Side-chain choices in a minibinder against a ParB/Sulfiredoxin domain

The surface that the binder covers on its target, a ParB/Sulfiredoxin domain-containing protein, is made mostly of helices and loops. It includes a basic patch, a pair of neighbouring prolines, an acidic loop and a cluster of aromatic and sulfur-containing side chains. The binder is a 70-residue miniprotein that meets this surface with two helices and the loop between them.

Target sequence: MEKAFLLHLDKIQPSQLYISQAKLKRVLDIIEKEGFEALPPIPVIRLKGFIIYTDGHTRAMAAYLSGLEEVLVYWDEDELDLQAYEICVDWCLDEEIKSISDLKDRIIPHSDYEILWYERCRKMQEDLENKKERR

Starting binder sequence: SERRREEAERAKHRVILRALADDIESAIFLMPPEALRRAFARMVNRVVTDPELRAELMREFEALLERALR

Co-folded model of the target and the binder:
Amino acid sequence: MEKAFLLHLDKIQPSQLYISQAKLKRVLDIIEKEGFEALPPIPVIRLKGFIIYTDGHTRAMAAYLSGLEEVLVYWDEDELDLQAYEICVDWCLDEEIKSISDLKDRIIPHSDYEILWYERCRKMQEDLENKKERR
Amino acid sequence: SERRREEAERAKHRVILRALADDIESAIFLMPPEALRRAFARMVNRVVTDPELRAELMREFEALLERALR
């Protein structure tokens, strides 16, 4: 387990374009009932000159909406599809999404999230897989 | 009673860990399946000491992954 540390929300670059309203509600309910201490630290990596989320955008949004300026993070040491993350970060930069606060207007119903985020990512992975497959 | 307190604590852990499983699922097309499993297992192991509850939660996570990858 990597040692956790605090980072200001403004210093972490998103790698997702949307937040599911249903997922966010469940995390906010946990914070209300159990406090932020019940949430584990958020994984991040260095990529393209940024510190980016590898996961945990819902937890970061919940922290932002709750008035926090910092979140507990840790360096993600798992094997990751870095090419996919570069593409996702580029999508965020193209939309002027540079911190979690820029996603506050992108909290959407889960059915829309499945189309706008999951299907987008599935297509990107298909394109990457076709690029690797030649036979 | 002690038994009632234990049951309430277990129910809280289920709610918390299901919400966190949903959060990890957001990266399902970005993280390899083994990385997703390790991330969820780290969360489960931090909160839960009962090995039967740990195994149950991991089975629920596997079912969530199967549905999402369908």

All structures and binding outcomes here are computed predictions, and none has been measured. Each trial makes one replacement in the running best, which at first is the starting binder.

In the binder's loop, Phe29 rests against target Tyr118, Cys121 and Arg122 and makes a backbone hydrogen bond to Gln125. Is Phe29→Asp favourable or unfavourable for binding? It is predicted to be unfavourable, so Phe29 stays. The variant has no reliable pose from which to read contacts, but a small charged side chain is probably a poor substitute for a broad ring on this patch.

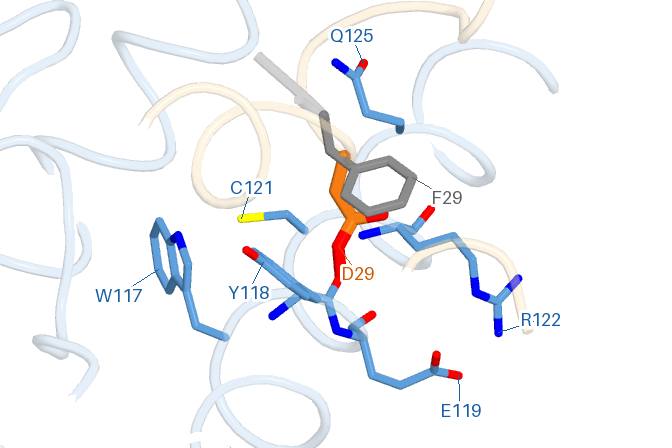
Binder Phe29→Asp, with the old side chain in gray, the new one in orange and target residues, including Tyr118, Cys121 and Arg122, in blue. Only one of the repeated predictions is pictured each time, with dashes for its possible hydrogen bonds; some don't hold up in repeat predictions, and the text doesn't count them.

Glu25, in the binder's first helix, forms a salt bridge with target Lys23 and touches Tyr118. With Glu25→Lys, does binding go down? Yes, predicted binding drops, and Glu25 stays. The variant cannot be placed with confidence, though repulsion between the new lysine and target Lys23 is a plausible cause.

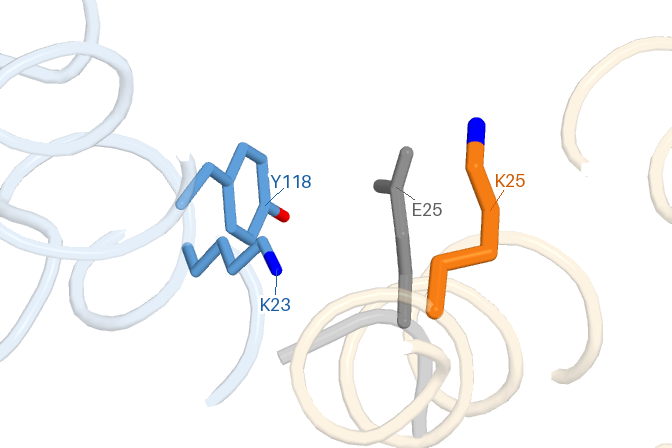
Binder Glu25→Lys beside target Lys23 and Tyr118.

Binder Asp23, in the same helix, hydrogen-bonds to target Thr58, pairs with Arg59 and touches Gly56, while lying near the like-charged Asp55. Does Asp23→Asn improve on the running best? No, modelled binding declines, and the replacement is dropped. No dependable pose emerges. Asparagine is similar in size but neutral, which suggests that the carboxylate is useful despite its acidic neighbour.

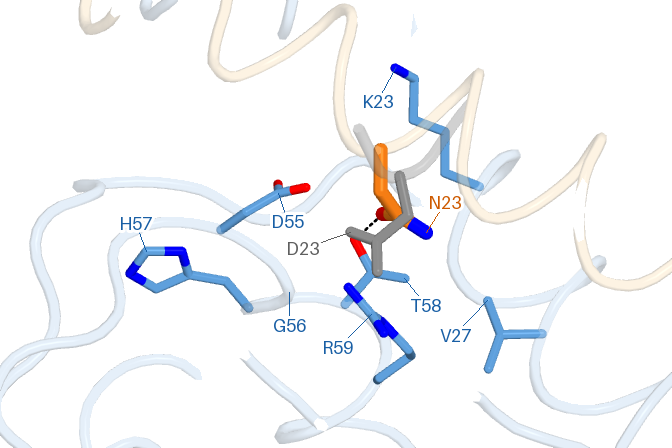
Binder Asp23→Asn with target Asp55, Gly56, Thr58 and Arg59.

Leu30, in the binder's loop, nestles against target Ala84, Tyr85 and Cys88. Is Leu30→Arg favourable or unfavourable? Neither; it looks neutral in the prediction, so Leu30 remains. Arginine still touches target Tyr85 and Cys88, hydrogen-bonds to Ser15 and makes a backbone-to-backbone bond with Asp81, while binder Glu25 loses target Tyr118 and binder Ser26 loses its bond to target Trp117. Arginine's long hydrocarbon stem may stand in for leucine, with the gains and losses cancelling.

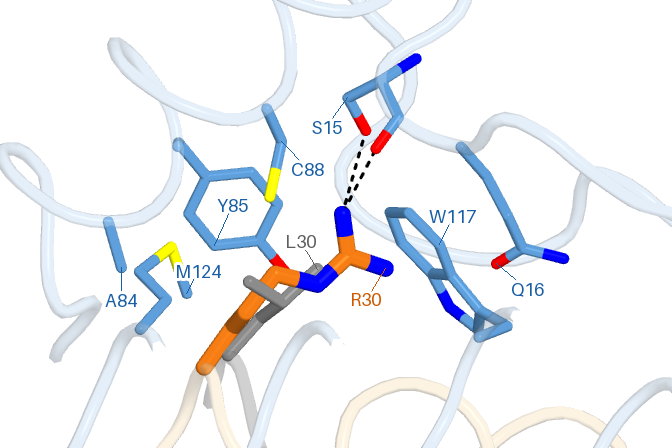
Binder Leu30→Arg among target Ser15, Ala84, Tyr85 and Cys88.

Ser26, in the binder's first helix, hydrogen-bonds to target Tyr113 and has a backbone hydrogen bond with Trp117. Does Ser26→Ala lower binding? Yes, binding is expected to fall, and serine is retained. The new contacts are uncertain, but alanine has no hydroxyl, so losing the bond to target Tyr113 is the likely cost.

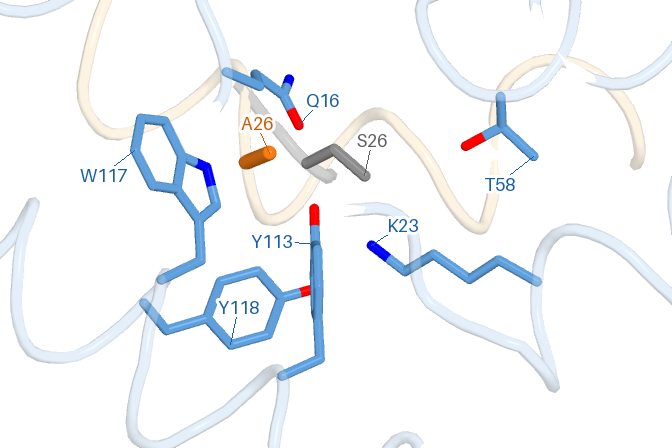
Binder Ser26→Ala near target Lys23, Tyr113 and Trp117.

Earlier in that helix, binder Leu20 lies against target Pro40 and Arg59. Does the Leu20→Asn version bind better than the running best? No, its computed binding is weaker, and it is set aside. Its pose is unresolved. A polar amide presumably suits the proline ring and the arginine's stem less well than leucine does.

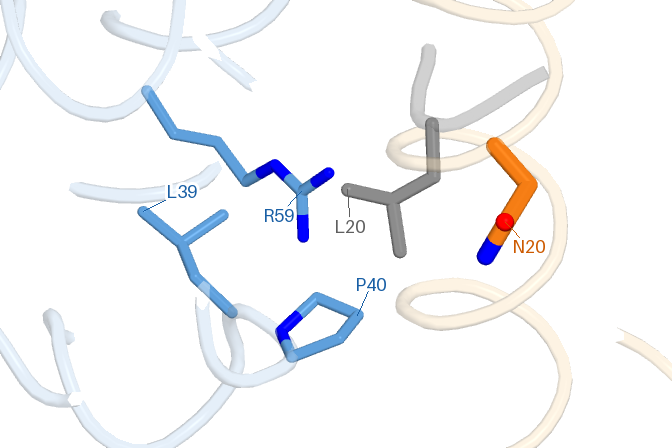
Binder Leu20→Asn with target Leu39, Pro40 and Arg59.

Pro32, in the binder's loop, only grazes target Glu79, Leu80 and Asp81. Would Pro32→His help or harm binding? It is predicted to harm it, so proline stays. There is no trustworthy pose, and such light contacts do not explain the loss. Proline's rigidity may help to hold the loop in shape.

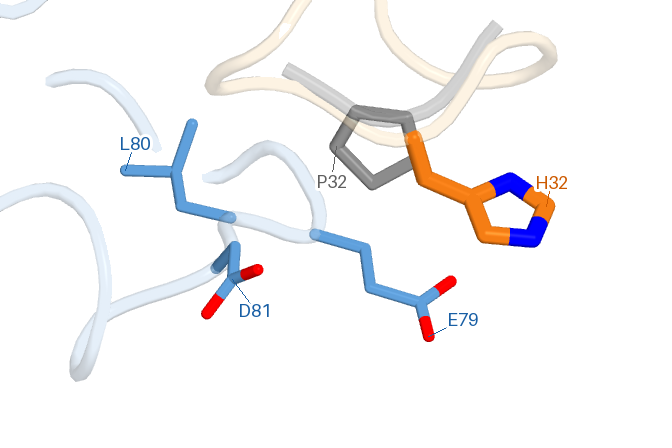
Binder Pro32→His beside target Glu79, Leu80 and Asp81.

Phe29→Tyr adds a hydroxyl to the binder ring that covers target Tyr118, Cys121 and Arg122. Does binding go down? No, predicted binding rises greatly, and this variant becomes the running best. Tyrosine keeps those contacts and the backbone bond to target Gln125, and now also lies against that glutamine. Elsewhere, binder Ile24 reaches target Asp55, while binder Asp23, Glu25 and Leu30 lose their links to target Gly56, Lys23 and Ala84, respectively. The gain may come from a polar-tipped ring covering more of this partly polar patch.

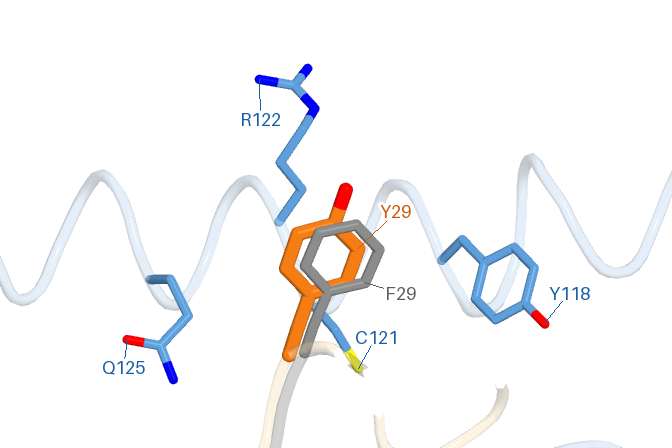
Binder Phe29→Tyr with target Tyr118, Cys121, Arg122 and Gln125.

Binder Asp23 still bonds to target Thr58 and Arg59, close to Asp55. Does Asp23→Gln improve on the new running best? No, modelled binding declines sharply, and aspartate stays. The binder's placement is uncertain. Both amides fare poorly at this position, which points to a preference for the short, charged carboxylate.

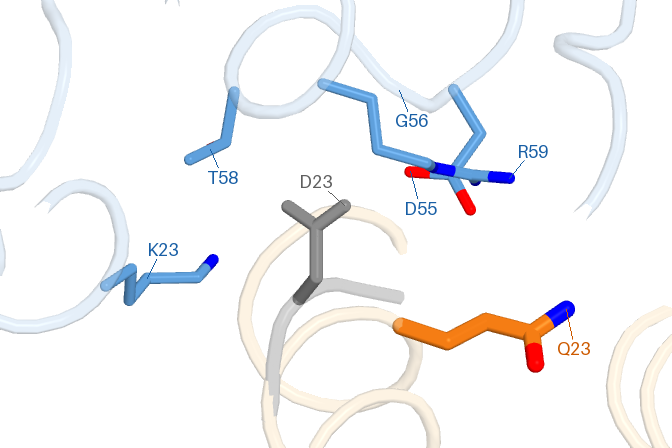
Binder Asp23→Gln near target Asp55, Thr58 and Arg59.

Met31, in the binder's loop, leans on target Leu80. Is Met31→Tyr favourable or unfavourable? It is strongly unfavourable in the prediction and is not kept. Tyrosine retains target Leu80 and hydrogen-bonds to Thr54 and Asp76, and binder Glu25 regains its salt bridge. However, binder Leu20, Ile24 and Arg46 lose contact with target Arg59, Asp55 and Pro41, respectively. Fitting the rigid ring may shift both binder helices, at a cost that the new bonds cannot repay.

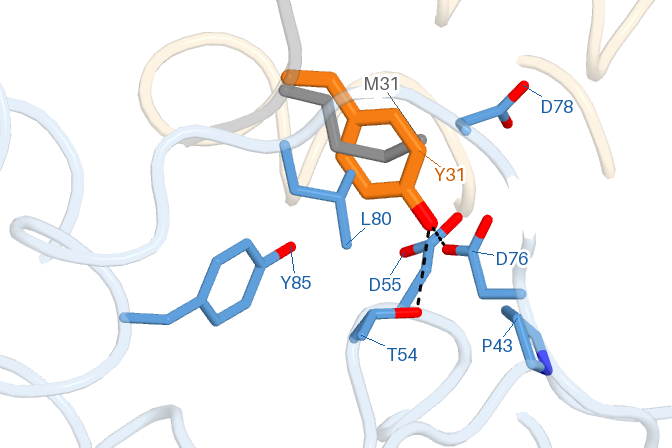
Binder Met31→Tyr among target Thr54, Asp76 and Leu80.

From the binder's second helix, Arg42 hydrogen-bonds to target Tyr74 and forms a salt bridge with Asp78. Does Arg42→Met weaken binding? Yes, computed binding drops steeply, so arginine remains. No convincing pose is found. Methionine is long but uncharged, and probably cannot hold the target's acidic loop as arginine does.

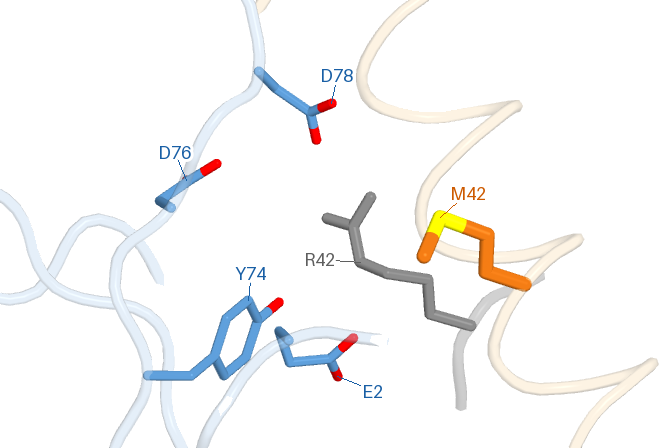
Binder Arg42→Met with target Tyr74, Asp76 and Asp78.

Binder Leu30 now touches target Tyr85, Cys88 and Cys121, and its backbone bonds to that of Asp81. Is binding improved by Leu30→Val? No, it is predicted to be far weaker, and leucine stays. Valine keeps the same packing partners but lacks the backbone bond, and contacts shift around binder Asp23 and Glu25. A shorter side chain that branches next to the backbone may fill the site less well and distort the loop.

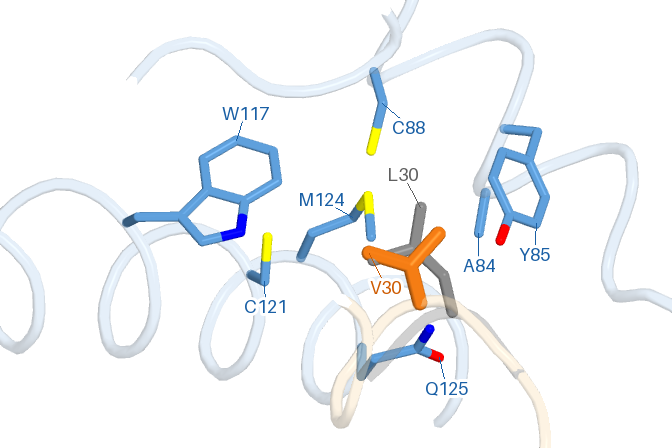
Binder Leu30→Val against target Tyr85, Cys88 and Cys121.

Leu20→Ser replaces the binder leucine that covers target Pro40 and Arg59. Is this favourable or unfavourable? The prediction is strongly unfavourable, and the running best is unchanged. The contacts cannot be read reliably, but serine, like asparagine, probably offers too little nonpolar surface here.

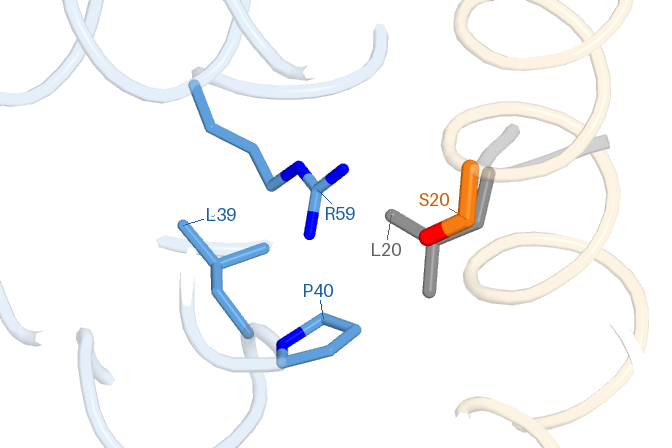
Binder Leu20→Ser beside target Leu39, Pro40 and Arg59.

With Met31→Arg, at the binder position touching target Leu80, does binding go down? Yes, modelled binding falls, so methionine stays. Arginine keeps target Leu80, hydrogen-bonds to Thr54 and forms salt bridges with Asp76 and Asp78. Binder Asp23 and Glu25 gain contacts too, but binder Ala35 and Arg38 lose target Asp78, and binder Ile24 loses target Asp55. The new arginine may compete with the binder's second helix for the same acidic loop.

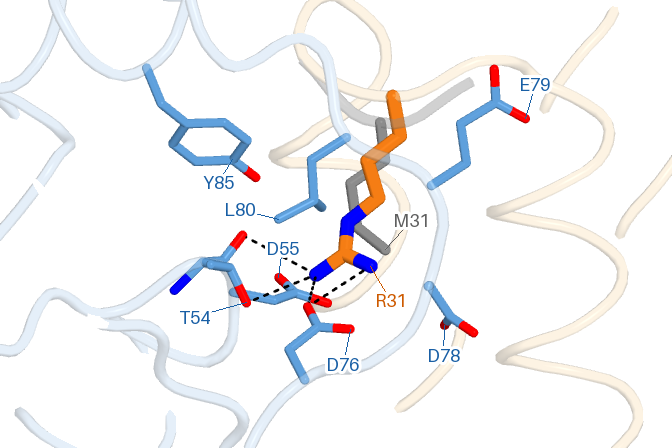
Binder Met31→Arg with target Thr54, Asp76, Asp78 and Leu80.

Ile24, in the binder's first helix, sits against target Asp55. Does Ile24→Lys bind better than the running best? No, expected binding declines greatly, and the replacement is discarded. Lysine does form a salt bridge with target Asp55. Some packing is gained elsewhere, but binder Ser26, Leu30 and Ala35 lose links to target Trp117, Cys88 and Asp78, respectively. The charge pair may not offset these losses and the cost of stripping water from lysine.

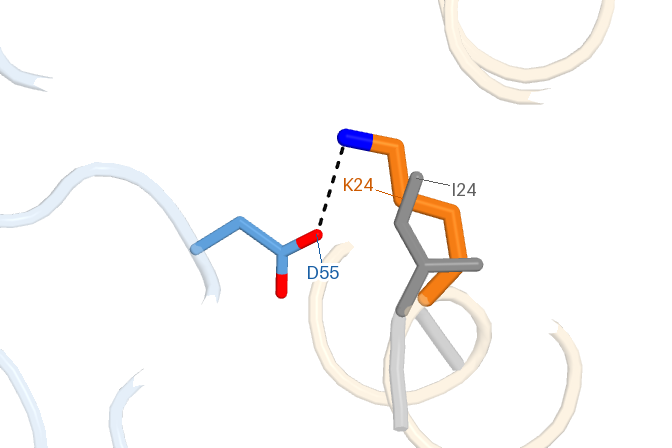
Binder Ile24→Lys next to target Asp55.

Leu30→Glu puts an acid at the binder position that meets target Tyr85, Cys88, Cys121 and the Asp81 backbone. Is it favourable or unfavourable? It is predicted to be very unfavourable, so leucine is kept. The variant has no well-defined pose. Since arginine is tolerated in the starting binder, the trouble may be glutamate's shorter nonpolar stem or its negative charge near the target's acidic loop.

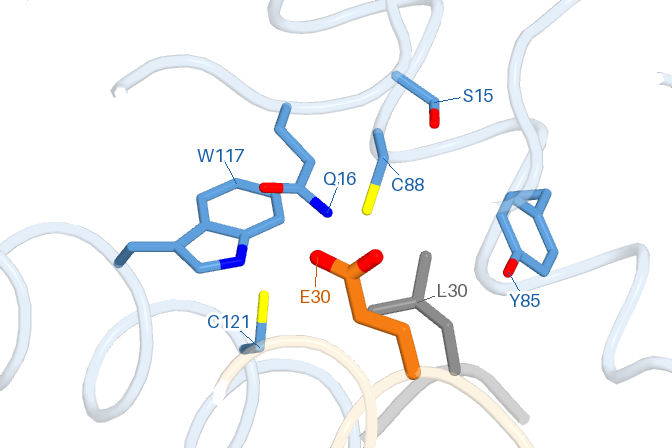
Binder Leu30→Glu, laid onto the earlier design's pose, with target Tyr85, Cys88 and Cys121.

Binder Tyr29 spans target Tyr118, Cys121, Arg122 and Gln125. Does Tyr29→Trp reduce binding? No, computed binding holds about steady, and tyrosine carries forward. Tryptophan makes the same contacts, including the backbone bond, while binder Ile28 reaches target Tyr118 and binder Arg42 reaches target Glu2. Either large ring with a polar group seems able to serve this patch.

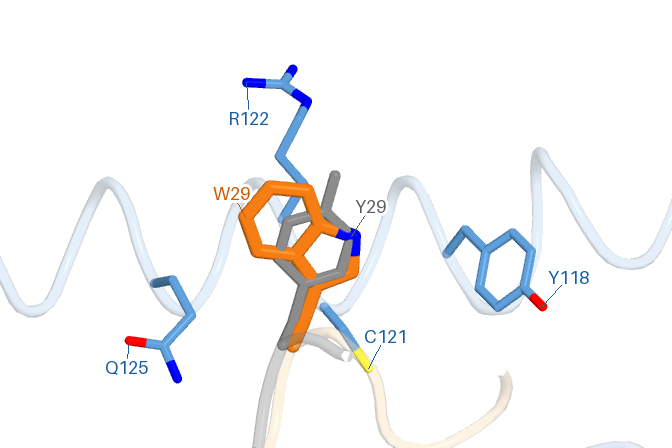
Binder Tyr29→Trp against target Tyr118, Cys121, Arg122 and Gln125.

Ile24→Leu moves the branch point of the binder side chain that touches target Asp55. Does it improve on the running best? Yes, predicted binding improves, and Leu24 is carried forward. Leucine still touches target Asp55. Binder Val15 gains target Ile30 and binder Met31 gains target Thr54, while binder Asp23 loses its salt bridge to target Arg59 and binder Tyr29 loses target Tyr118. This mixed exchange does not clearly explain the gain, though leucine's greater ease in a helix may contribute.

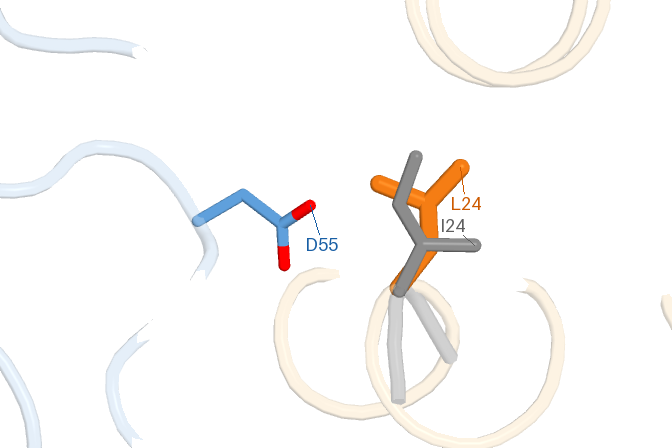
Binder Ile24→Leu next to target Asp55.

In this running best, binder Glu25 only brushes target Tyr118 and has no salt bridge with Lys23. Is Glu25→Met favourable or unfavourable? It is favourable in the prediction and gives a new running best. Methionine makes equally faint contact with target Tyr118, so the contacts leave the gain unexplained. It may support the helix while avoiding the positive charge that lysine brings to this position.

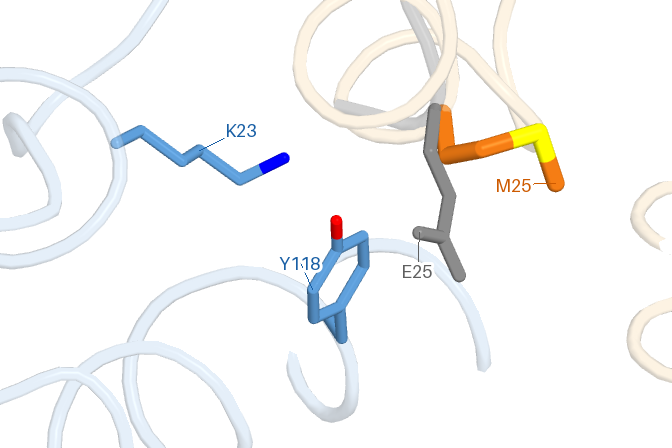
Binder Glu25→Met near target Lys23 and Tyr118.

The best design overall combines Ile24→Leu, Glu25→Met and Phe29→Tyr, and is predicted to bind far better than the starting binder, with a confidently modelled interface.

Final binder sequence: SERRREEAERAKHRVILRALADDLMSAIYLMPPEALRRAFARMVNRVVTDPELRAELMREFEALLERALR

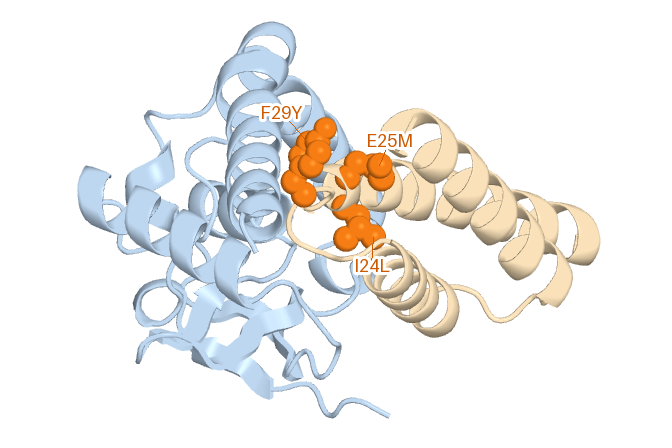
The whole final complex, with the target in pale blue, the binder in pale orange and the side chains that differ from the start as orange spheres.

Against this target, the predictions favour a binder loop with a large aromatic bearing a polar group at position 29, tyrosine or tryptophan, facing target Cys121, Arg122 and Gln125. Binder position 30 suits leucine against target Tyr85 and Cys88, with arginine tolerated in the starting design. Flexible methionine at 31 and proline at 32 complete the loop's fit beside target Leu80.

In the binder's first helix, the predictions favour leucine at 20 over target Pro40, aspartate at 23 by target Thr58, leucine at 24 by target Asp55, methionine at 25, and a serine hydroxyl at 26 for target Tyr113. In the second helix, they favour arginine at 42 facing target Asp76 and Asp78.

They argue against small polar residues at binder position 20, amides at 23, lysine at 24 or 25, acids at 29 or 30, valine at 30 and histidine at 32, and against removing the hydroxyl at 26 or the charge at 42. They also discourage tyrosine or arginine at 31, where new hydrogen bonds or salt bridges come with lost contacts elsewhere and weaker predicted binding.